Mutating a nanobody against a Paenibacillus ACT domain-containing protein

The target was an ACT domain-containing protein from Paenibacillus, or possibly one domain of it: MRTHVLSILLERRPQALQRVTGLLSRGNVDVERWVLGMGDEKDEWQVVLAIRADNTGLNWLIQRLDRQLEVTTVTCCDWKDPEIREWVSRVTGLPCERED

The starting binder was a nanobody of 125 residues: QVQLVESGGGVVQPGRSLRLSCAASGSISNILDIGWYRQAPGKQRELVASIIIGLNTPNYADSVKGRFTISRDNSKNTMYLQMNSLKPEDTAVYYCYALGLDGRSSVRADIKVYWGQGTQVTVSS

Predicted complex (target, then binder):
């Protein structure tokens, strides 16, 4: 079990949010943070999602999100890069250093 | 291939202003964060100001709050840093930076960090 941070770009429609939250409720993942904002494009939303999951749960979720027509992009953040860690911390409020 | 190009650096007296610009040549898909870092001689590089795209919220280092303003133009091709009431402590190389996706879609995309080459700002009498 580790903390993973995903950036999910999706169509700016309530149905798209409904699909994402439905997958979260079906998955064996523990959601720590959910941050919804506007994407860089006006017709998109961005969800920054912090979850606790093992590799099986994470991979299942990513594969399901990628198969949704309303989901444009799914990215799992790489914590090795200090600028990415700093951005994650500013967006989510999670501490930059996490060990599990 | 994306390049970030800074301009507007120079030598100014304390209390004066400068405006830095950062232009992207090429396209960064799905920008997550944009901003400015600086590095003074013998010091570590530090974040000066950023805009978290998803939240559209500017963020500033404590040392520049109230003096510096980050902004982005309507075309989203150019970012600015307005630096007012400059102090000798602001002397540094200023780097434009961005976080974005590498342009892949429908598959796991990587977050990429993009840096400009830097522009010197010197505040001295």
């Amino acid at each position: 079990m580790r903390t993973h941070v995903l950036s999910i770009l999706l169509e700016r429609r309530p149905q798209a949010l409904q699909r994402v939250t439905g997958l979260l409720s079906r998955g064996n993942v523990d959601v720590e943070r959910w941050v919804l904002g506007m994407g860089d494009e006006k017709d998109e939303w961005q969800v920054v999602l912090a979850i606790r999951a093992d590799n099986t749960g994470l991979n299942w979720l990513i594969q399901r999100l990628d198969r949704q027509l309303e989901v444009t992009t799914v990215t799992c953040c790489d914590w090795k890069d200090p600028e990415i860690r700093e951005w994650v911390s500013r967006v989510t409020g999670l501490p930059c250093e996490r060990e599990d | 291939q994306v390049q970030l190009v800074e301009s507007g650096g120079g030598v100014v007296q304390p209390g004066r202003s400068l405006r830095l610009s950062c232009a992207a040549s090429g396209s960064i898909s799905n920008i997550l964060d944009i901003g400015w870092y600086r590095q003074a001689p013998g010091k570590q590089r530090e974040l000066v100001a950023s805009i978290i795209i998803g939240l559209n919220t500017p963020n500033y280092a404590d040392s520049v709050k109230g003096r510096f303003t980050i902004s982005r133009d309507n075309s989203k091709n150019t970012m600015y840093l307005q630096m007012n009431s400059l102090k000798p402590e602001d002397t540094a190389v200023y780097y434009c930076y961005a976080l974005g996706l590498d342009g892949r879609s429908s598959v796991r995309a990587d977050i990429k960090v993009y840096w400009g080459q830097g522009t010197q700002v010197t505040v001295s009498s």

The site spanned target strands carrying Leu9, Val35 to Met38, Glu44 and Thr72 to Thr75, loops carrying Asp40 and Cys77, and helices carrying Ile62, Ile84, Trp87, Arg90 and Val91. Numbering is sequential along each chain. All structures and binding effects described here were computed, and none was measured.

The starting design served as the first running best, and D33G/L55Y changed its CDR1 and CDR2. Asp33 had packed on target Trp87 and formed a salt bridge with Arg90, while Leu55 had grazed target Val35. With these mutations, predicted affinity was roughly preserved, and neither was kept. Gly33 made no steady contact and a backbone hydrogen bond to target Met38 disappeared, but Tyr55 lay against target Val35 and Val91, perhaps compensating.

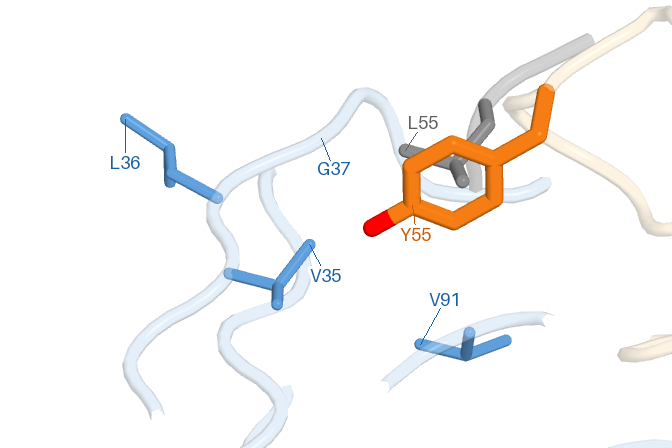
L55Y is shown beside target Val35 and Val91, with the old side chain gray, the new one orange and target residues blue. Dashes in these pictures mark polar contacts in a single prediction; the text counts only contacts that most of the models share.

In L32P/I111E, the replaced Leu32 had met target Trp87 through packing and a backbone hydrogen bond, and Ile111 in CDR3 had rested on target Thr75, Cys77 and Ile84. This variant's predicted binding fell far below the running best. It could not be placed reliably on the target. Proline lacks a backbone NH and glutamate brings charge to a largely nonpolar patch, so either could have been responsible.

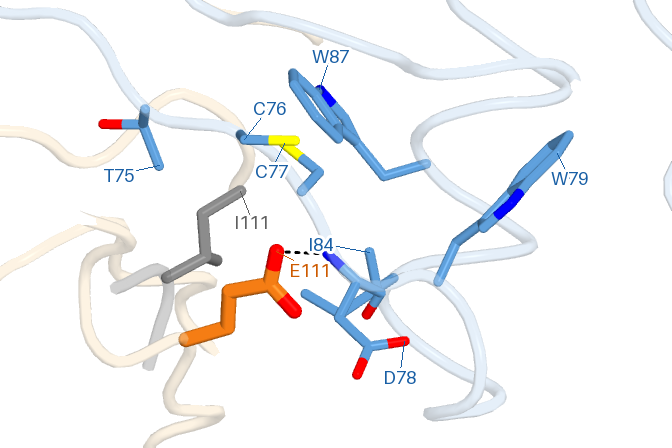
I111E is shown with target Thr75, Cys77 and Ile84.

G54D/I111A shortened the same isoleucine and replaced CDR2's Gly54, whose backbone had hydrogen-bonded to that of target Met38. Benchmarked against the running best, it ranked far lower for predicted binding. No dependable structure emerged, leaving both the added charge and the smaller packing surface as possible causes.

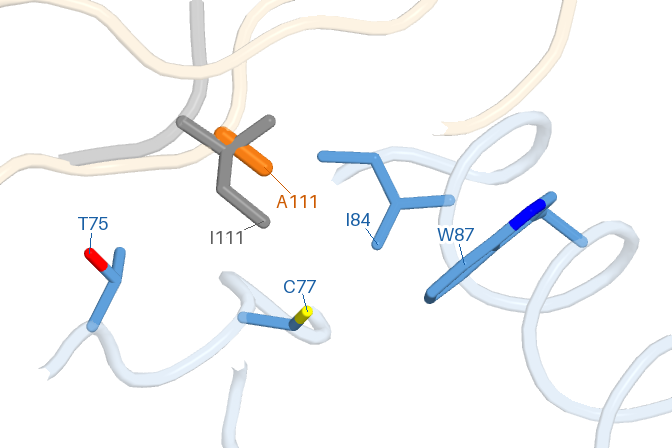
I111A is shown with target Thr75, Cys77, Ile84 and Trp87.

N30F/I31K altered CDR1, where Asn30 had packed on target Leu9 and Ile31 had brushed target Asp40. The result was approximate parity in predicted affinity, so the running best stood. Phe30 touched target Leu9 and Gly39, but Lys31 formed no salt bridge with Asp40, suggesting that a nearby opposite charge was not enough.

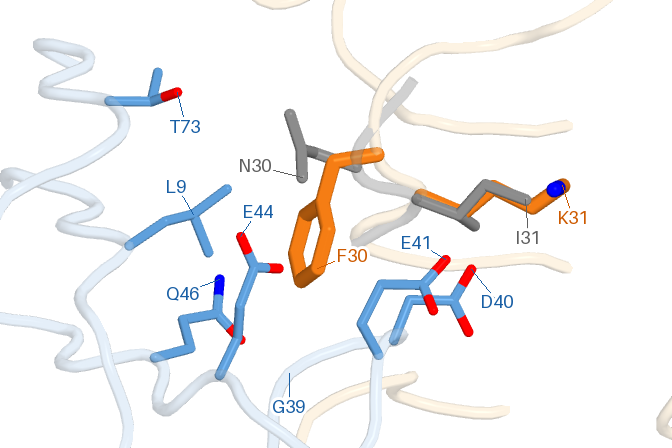
N30F and I31K are shown with target Leu9, Gly39 and Asp40.

V107G/R108Y changed CDR3. Val107 had skimmed target Asp66 and Val74, while Arg108 had hydrogen-bonded to target Asn59 and packed on Ile62. Computed affinity held about level, and the pair was set aside. Gly107 made backbone hydrogen bonds with target Thr72 and Val74, and Tyr108 lay on target Ile62 and Cys76. Losing the Asn59 bond may have offset these additions.

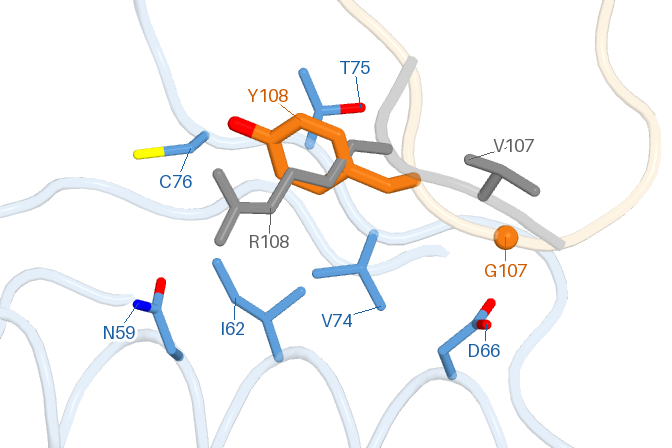
V107G and R108Y are shown with target Asn59, Ile62, Val74 and Cys76.

S105F/R108Y paired that tyrosine with a mutation of CDR3's Ser105, which had lightly touched target Thr72. The variant underperformed the running best in modelled binding. Phe105 found no steady partner, and Tyr108 touched only target Ile62. The binder had apparently given up a hydrogen bond and added a nonpolar ring with nowhere to settle.

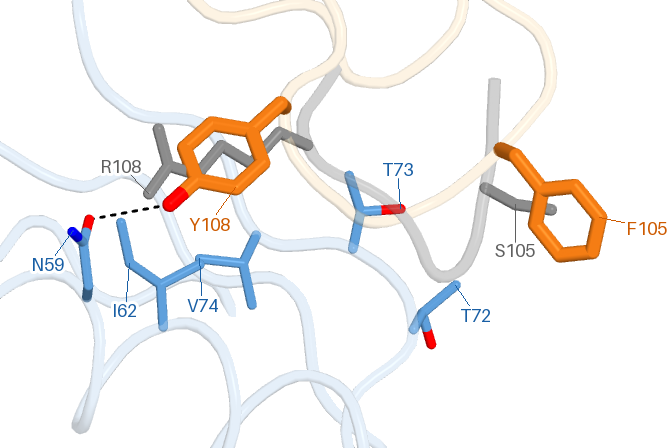
S105F and R108Y are shown with target Asn59, Ile62 and Thr72.

D33Y/S105L replaced the same peripheral serine along with Asp33, the partner of target Trp87 and Arg90. Against the running best, it ranked far lower for predicted binding, and its placement was uncertain. Since glycine had been tolerated at position 33 alongside L55Y, crowding by tyrosine seemed likelier than the missing salt bridge alone, although Leu105 may have contributed.

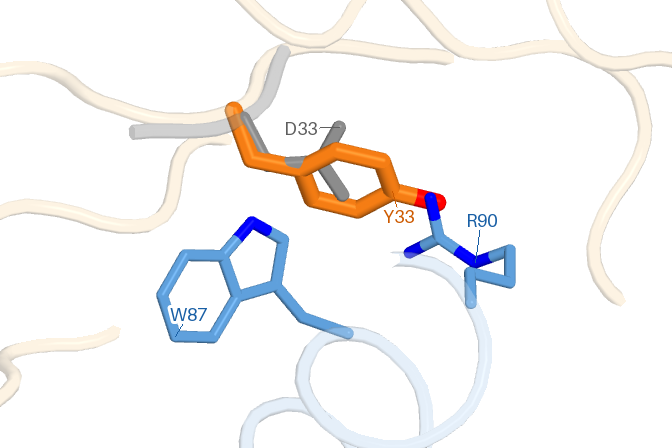
D33Y is laid onto the earlier design's pose, beside target Trp87 and Arg90.

I111Y/V113H replaced two CDR3 residues: Ile111, seated on target Thr75, Cys77 and Ile84, and Val113, seated on target Asp81 and Glu83. The outcome was a predicted affinity loss. Tyr111 kept the same partners, while His113 traded packing for a hydrogen bond to Asp81. Binder Tyr97 lost its bond to target Arg90, hinting that the larger residues had disturbed the fit.

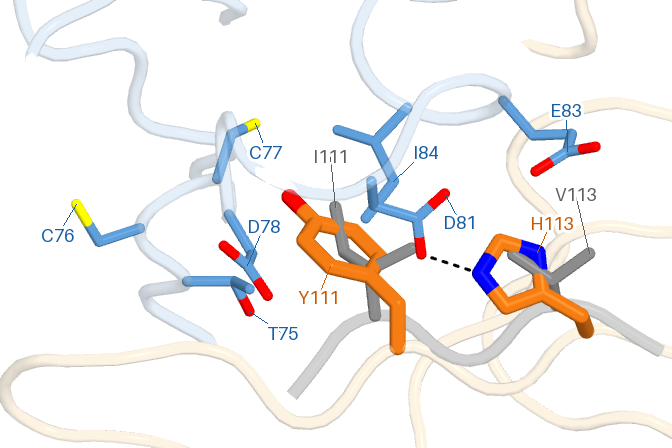
I111Y and V113H are shown with target Cys77, Asp81, Glu83 and Ile84.

N30K/V107G revisited Asn30, on target Leu9, and Val107, at the edge of target Asp66 and Val74. With these mutations, predicted affinity climbed, and the variant became the running best. Lys30 retained the Leu9 packing and added a salt bridge to target Glu44. Gly107 made only glancing contact, and binder Leu32 lost its backbone bond to target Trp87. The salt bridge was a plausible explanation, though neither mutation was tested alone.

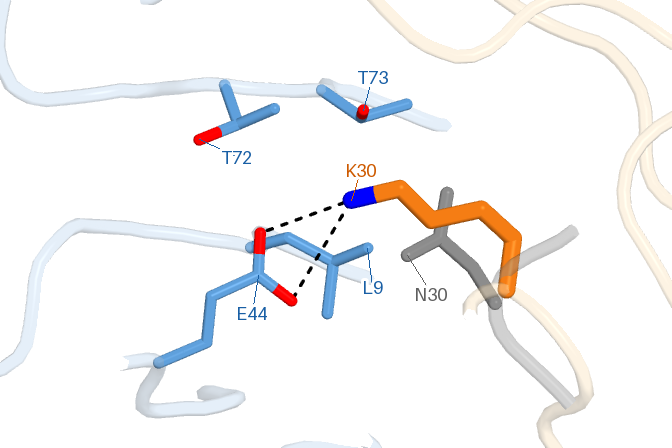
N30K is shown with target Leu9 and Glu44.

On this new background, L101Y/R108Y replaced CDR3's Leu101, which had rested on target Thr73 and Thr75, and Arg108, on target Ile62. Predicted binding paralleled the running best, which stayed in place. Tyr101 added hydrogen bonds to target Ser7 and packing on Leu9, while Tyr108 spread across target Val74 to Cys76. The richer contacts did not explain the level result.

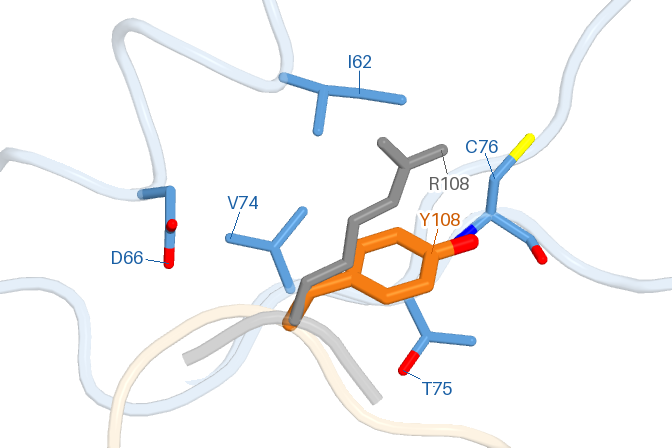
R108Y is shown with target Ile62, Asp66, Val74 and Cys76.

S105Y/A109I changed Ser105, now without a steady partner, and Ala109 in CDR3, whose backbone had bonded to that of target Val74. The variant ranked below the running best for computed binding. Tyr105 remained unengaged, Ile109 packed on target Thr73 without the backbone bond, and binder Arg108 left target Ile62. The added bulk may have shifted the loop.

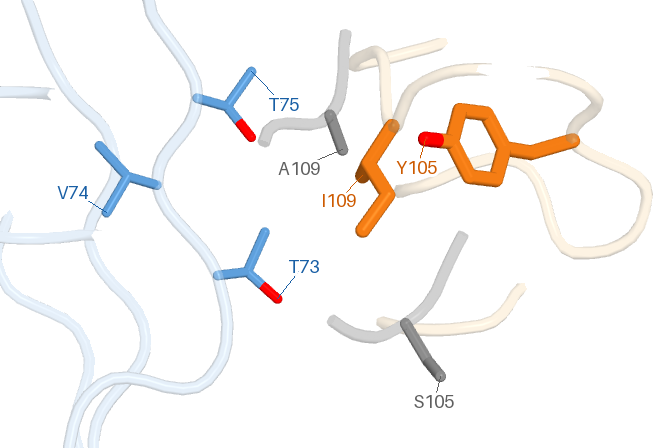
S105Y and A109I are shown with target Thr73, Val74 and Thr75.

R108M/D110Q removed two CDR3 charges, from Arg108 on target Ile62 and from Asp110, which had scarcely reached target Thr75. Predicted affinity was near parity, and neither mutation was carried forward. Met108 packed on target Ile62, Thr75 and Cys76, while Gln110 stayed marginal. The charges appeared dispensable, at least when removed together.

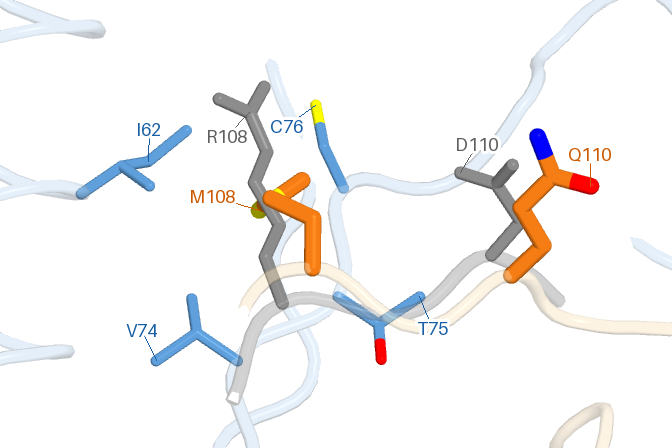
R108M and D110Q are shown with target Ile62, Thr75 and Cys76.

L32E/Y97K replaced Leu32, packed on target Trp87, and CDR3's Tyr97, hydrogen-bonded to target Arg90. Modelled affinity dropped steeply, and no trustworthy arrangement was found. Glutamate probably suited the tryptophan ring less well than leucine, and lysine may have repelled the arginine.

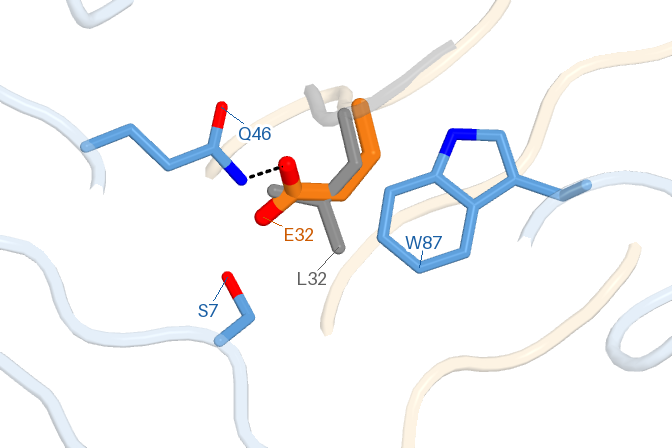
L32E is shown with target Ser7, Gln46 and Trp87.

L101V/S106N shortened Leu101, on target Thr73 and Thr75, and changed CDR3's Ser106, which had no lasting contact. This variant roughly matched the running best in predicted binding and was not kept. Val101 only grazed the threonines and Asn106 stayed free, suggesting that leucine's packing there had contributed little.

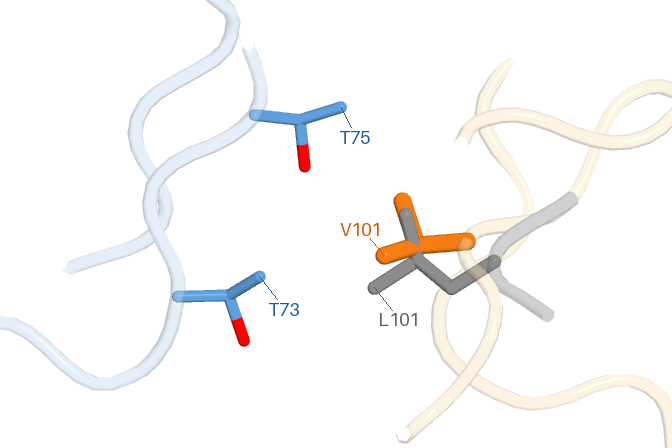
L101V is shown with target Thr73 and Thr75.

G54D/L101N put polar side chains at that leucine and at Gly54, the backbone partner of target Met38. Benchmarked against the running best, it ranked far lower for predicted binding. The structure was too uncertain to read. Both variants containing Asp54 had now fared very poorly, consistent with a cost for placing charge near the target's valines, though each carried a second mutation.

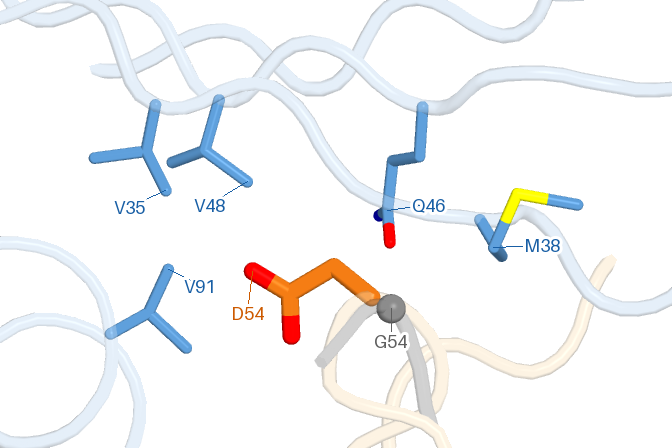
G54D is shown with target Val35, Met38, Val48 and Val91.

G54F/L101F put aromatic rings at the same positions, by target Met38 and the two threonines. It gave a predicted affinity gain and became the running best. Phe54 kept the Met38 backbone bond and packed on target Val35, Leu36, Gly37, Gln46, Val48 and Val91. Phe101 held the threonines and reached target Leu9, and binder Leu32 regained its backbone bond to target Trp87. Filling a mostly nonpolar hollow probably helped, but the credit belonged to the pair.

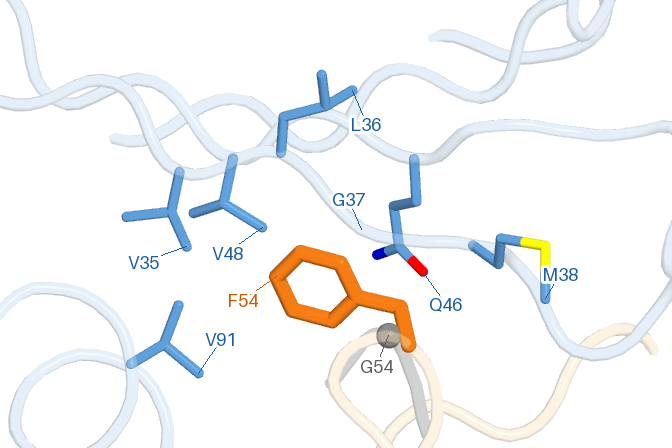
G54F is shown with target Val35, Met38, Gln46, Val48 and Val91.

L32E/R108Y then replaced Leu32, on target Trp87, and Arg108, on target Ile62. Its predicted binding underperformed the running best. Glu32 kept the Trp87 contacts and hydrogen-bonded to target Gln46, while Tyr108 moved to target Cys76. Binder Lys30 lost its salt bridge with target Glu44, so the new acid may have upset the neighbouring polar contacts.

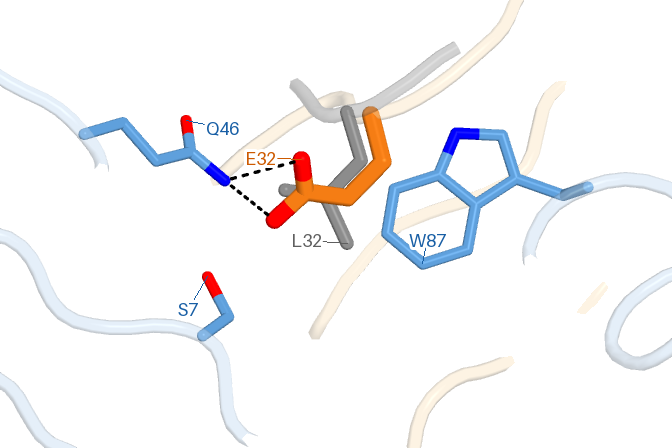
L32E is shown among target Ser7, Gln46 and Trp87.

The overall best design carried N30K/G54F/L101F/V107G and ranked far above the start for predicted binding, with a moderately confident interface. Its sequence was: QVQLVESGGGVVQPGRSLRLSCAASGSISKILDIGWYRQAPGKQRELVASIIIFLNTPNYADSVKGRFTISRDNSKNTMYLQMNSLKPEDTAVYYCYALGFDGRSSGRADIKVYWGQGTQVTVSS

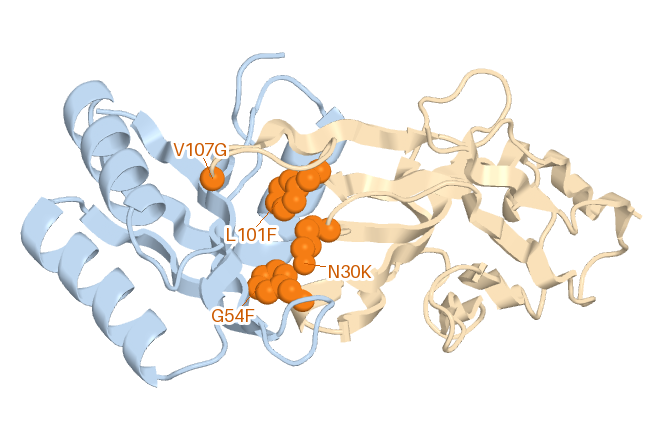
The final complex is shown with the target pale blue, the binder pale orange and the mutated side chains as orange spheres.

For this target, the predictions favored phenylalanines at binder positions 54 and 101, covering the target's valine-rich hollow and its Leu9, Thr73 and Thr75 surface. They also favored Lys30, reaching target Glu44, together with Gly107, whose backbone bonded to target Val74 in the final model. Both gains came as pairs. Beneath them lay a retained nonpolar core of binder Leu32, Leu99 and Ile111 around target Trp87 and Ile84. Binder Asp33 and Tyr97 supplied polar partners for target Arg90, and framework Arg72 and Lys76, never mutated, paired with target Asp40.

The predictions disfavored variants with acids at binder positions 32, 54 or 111, proline at 32, tyrosine at 33, lysine at 97, alanine or tyrosine at 111, or bulky residues at 105 and 109, although each was seen only alongside another mutation. Position 108 sometimes tolerated tyrosine or methionine, but extra contacts there brought no predicted gain.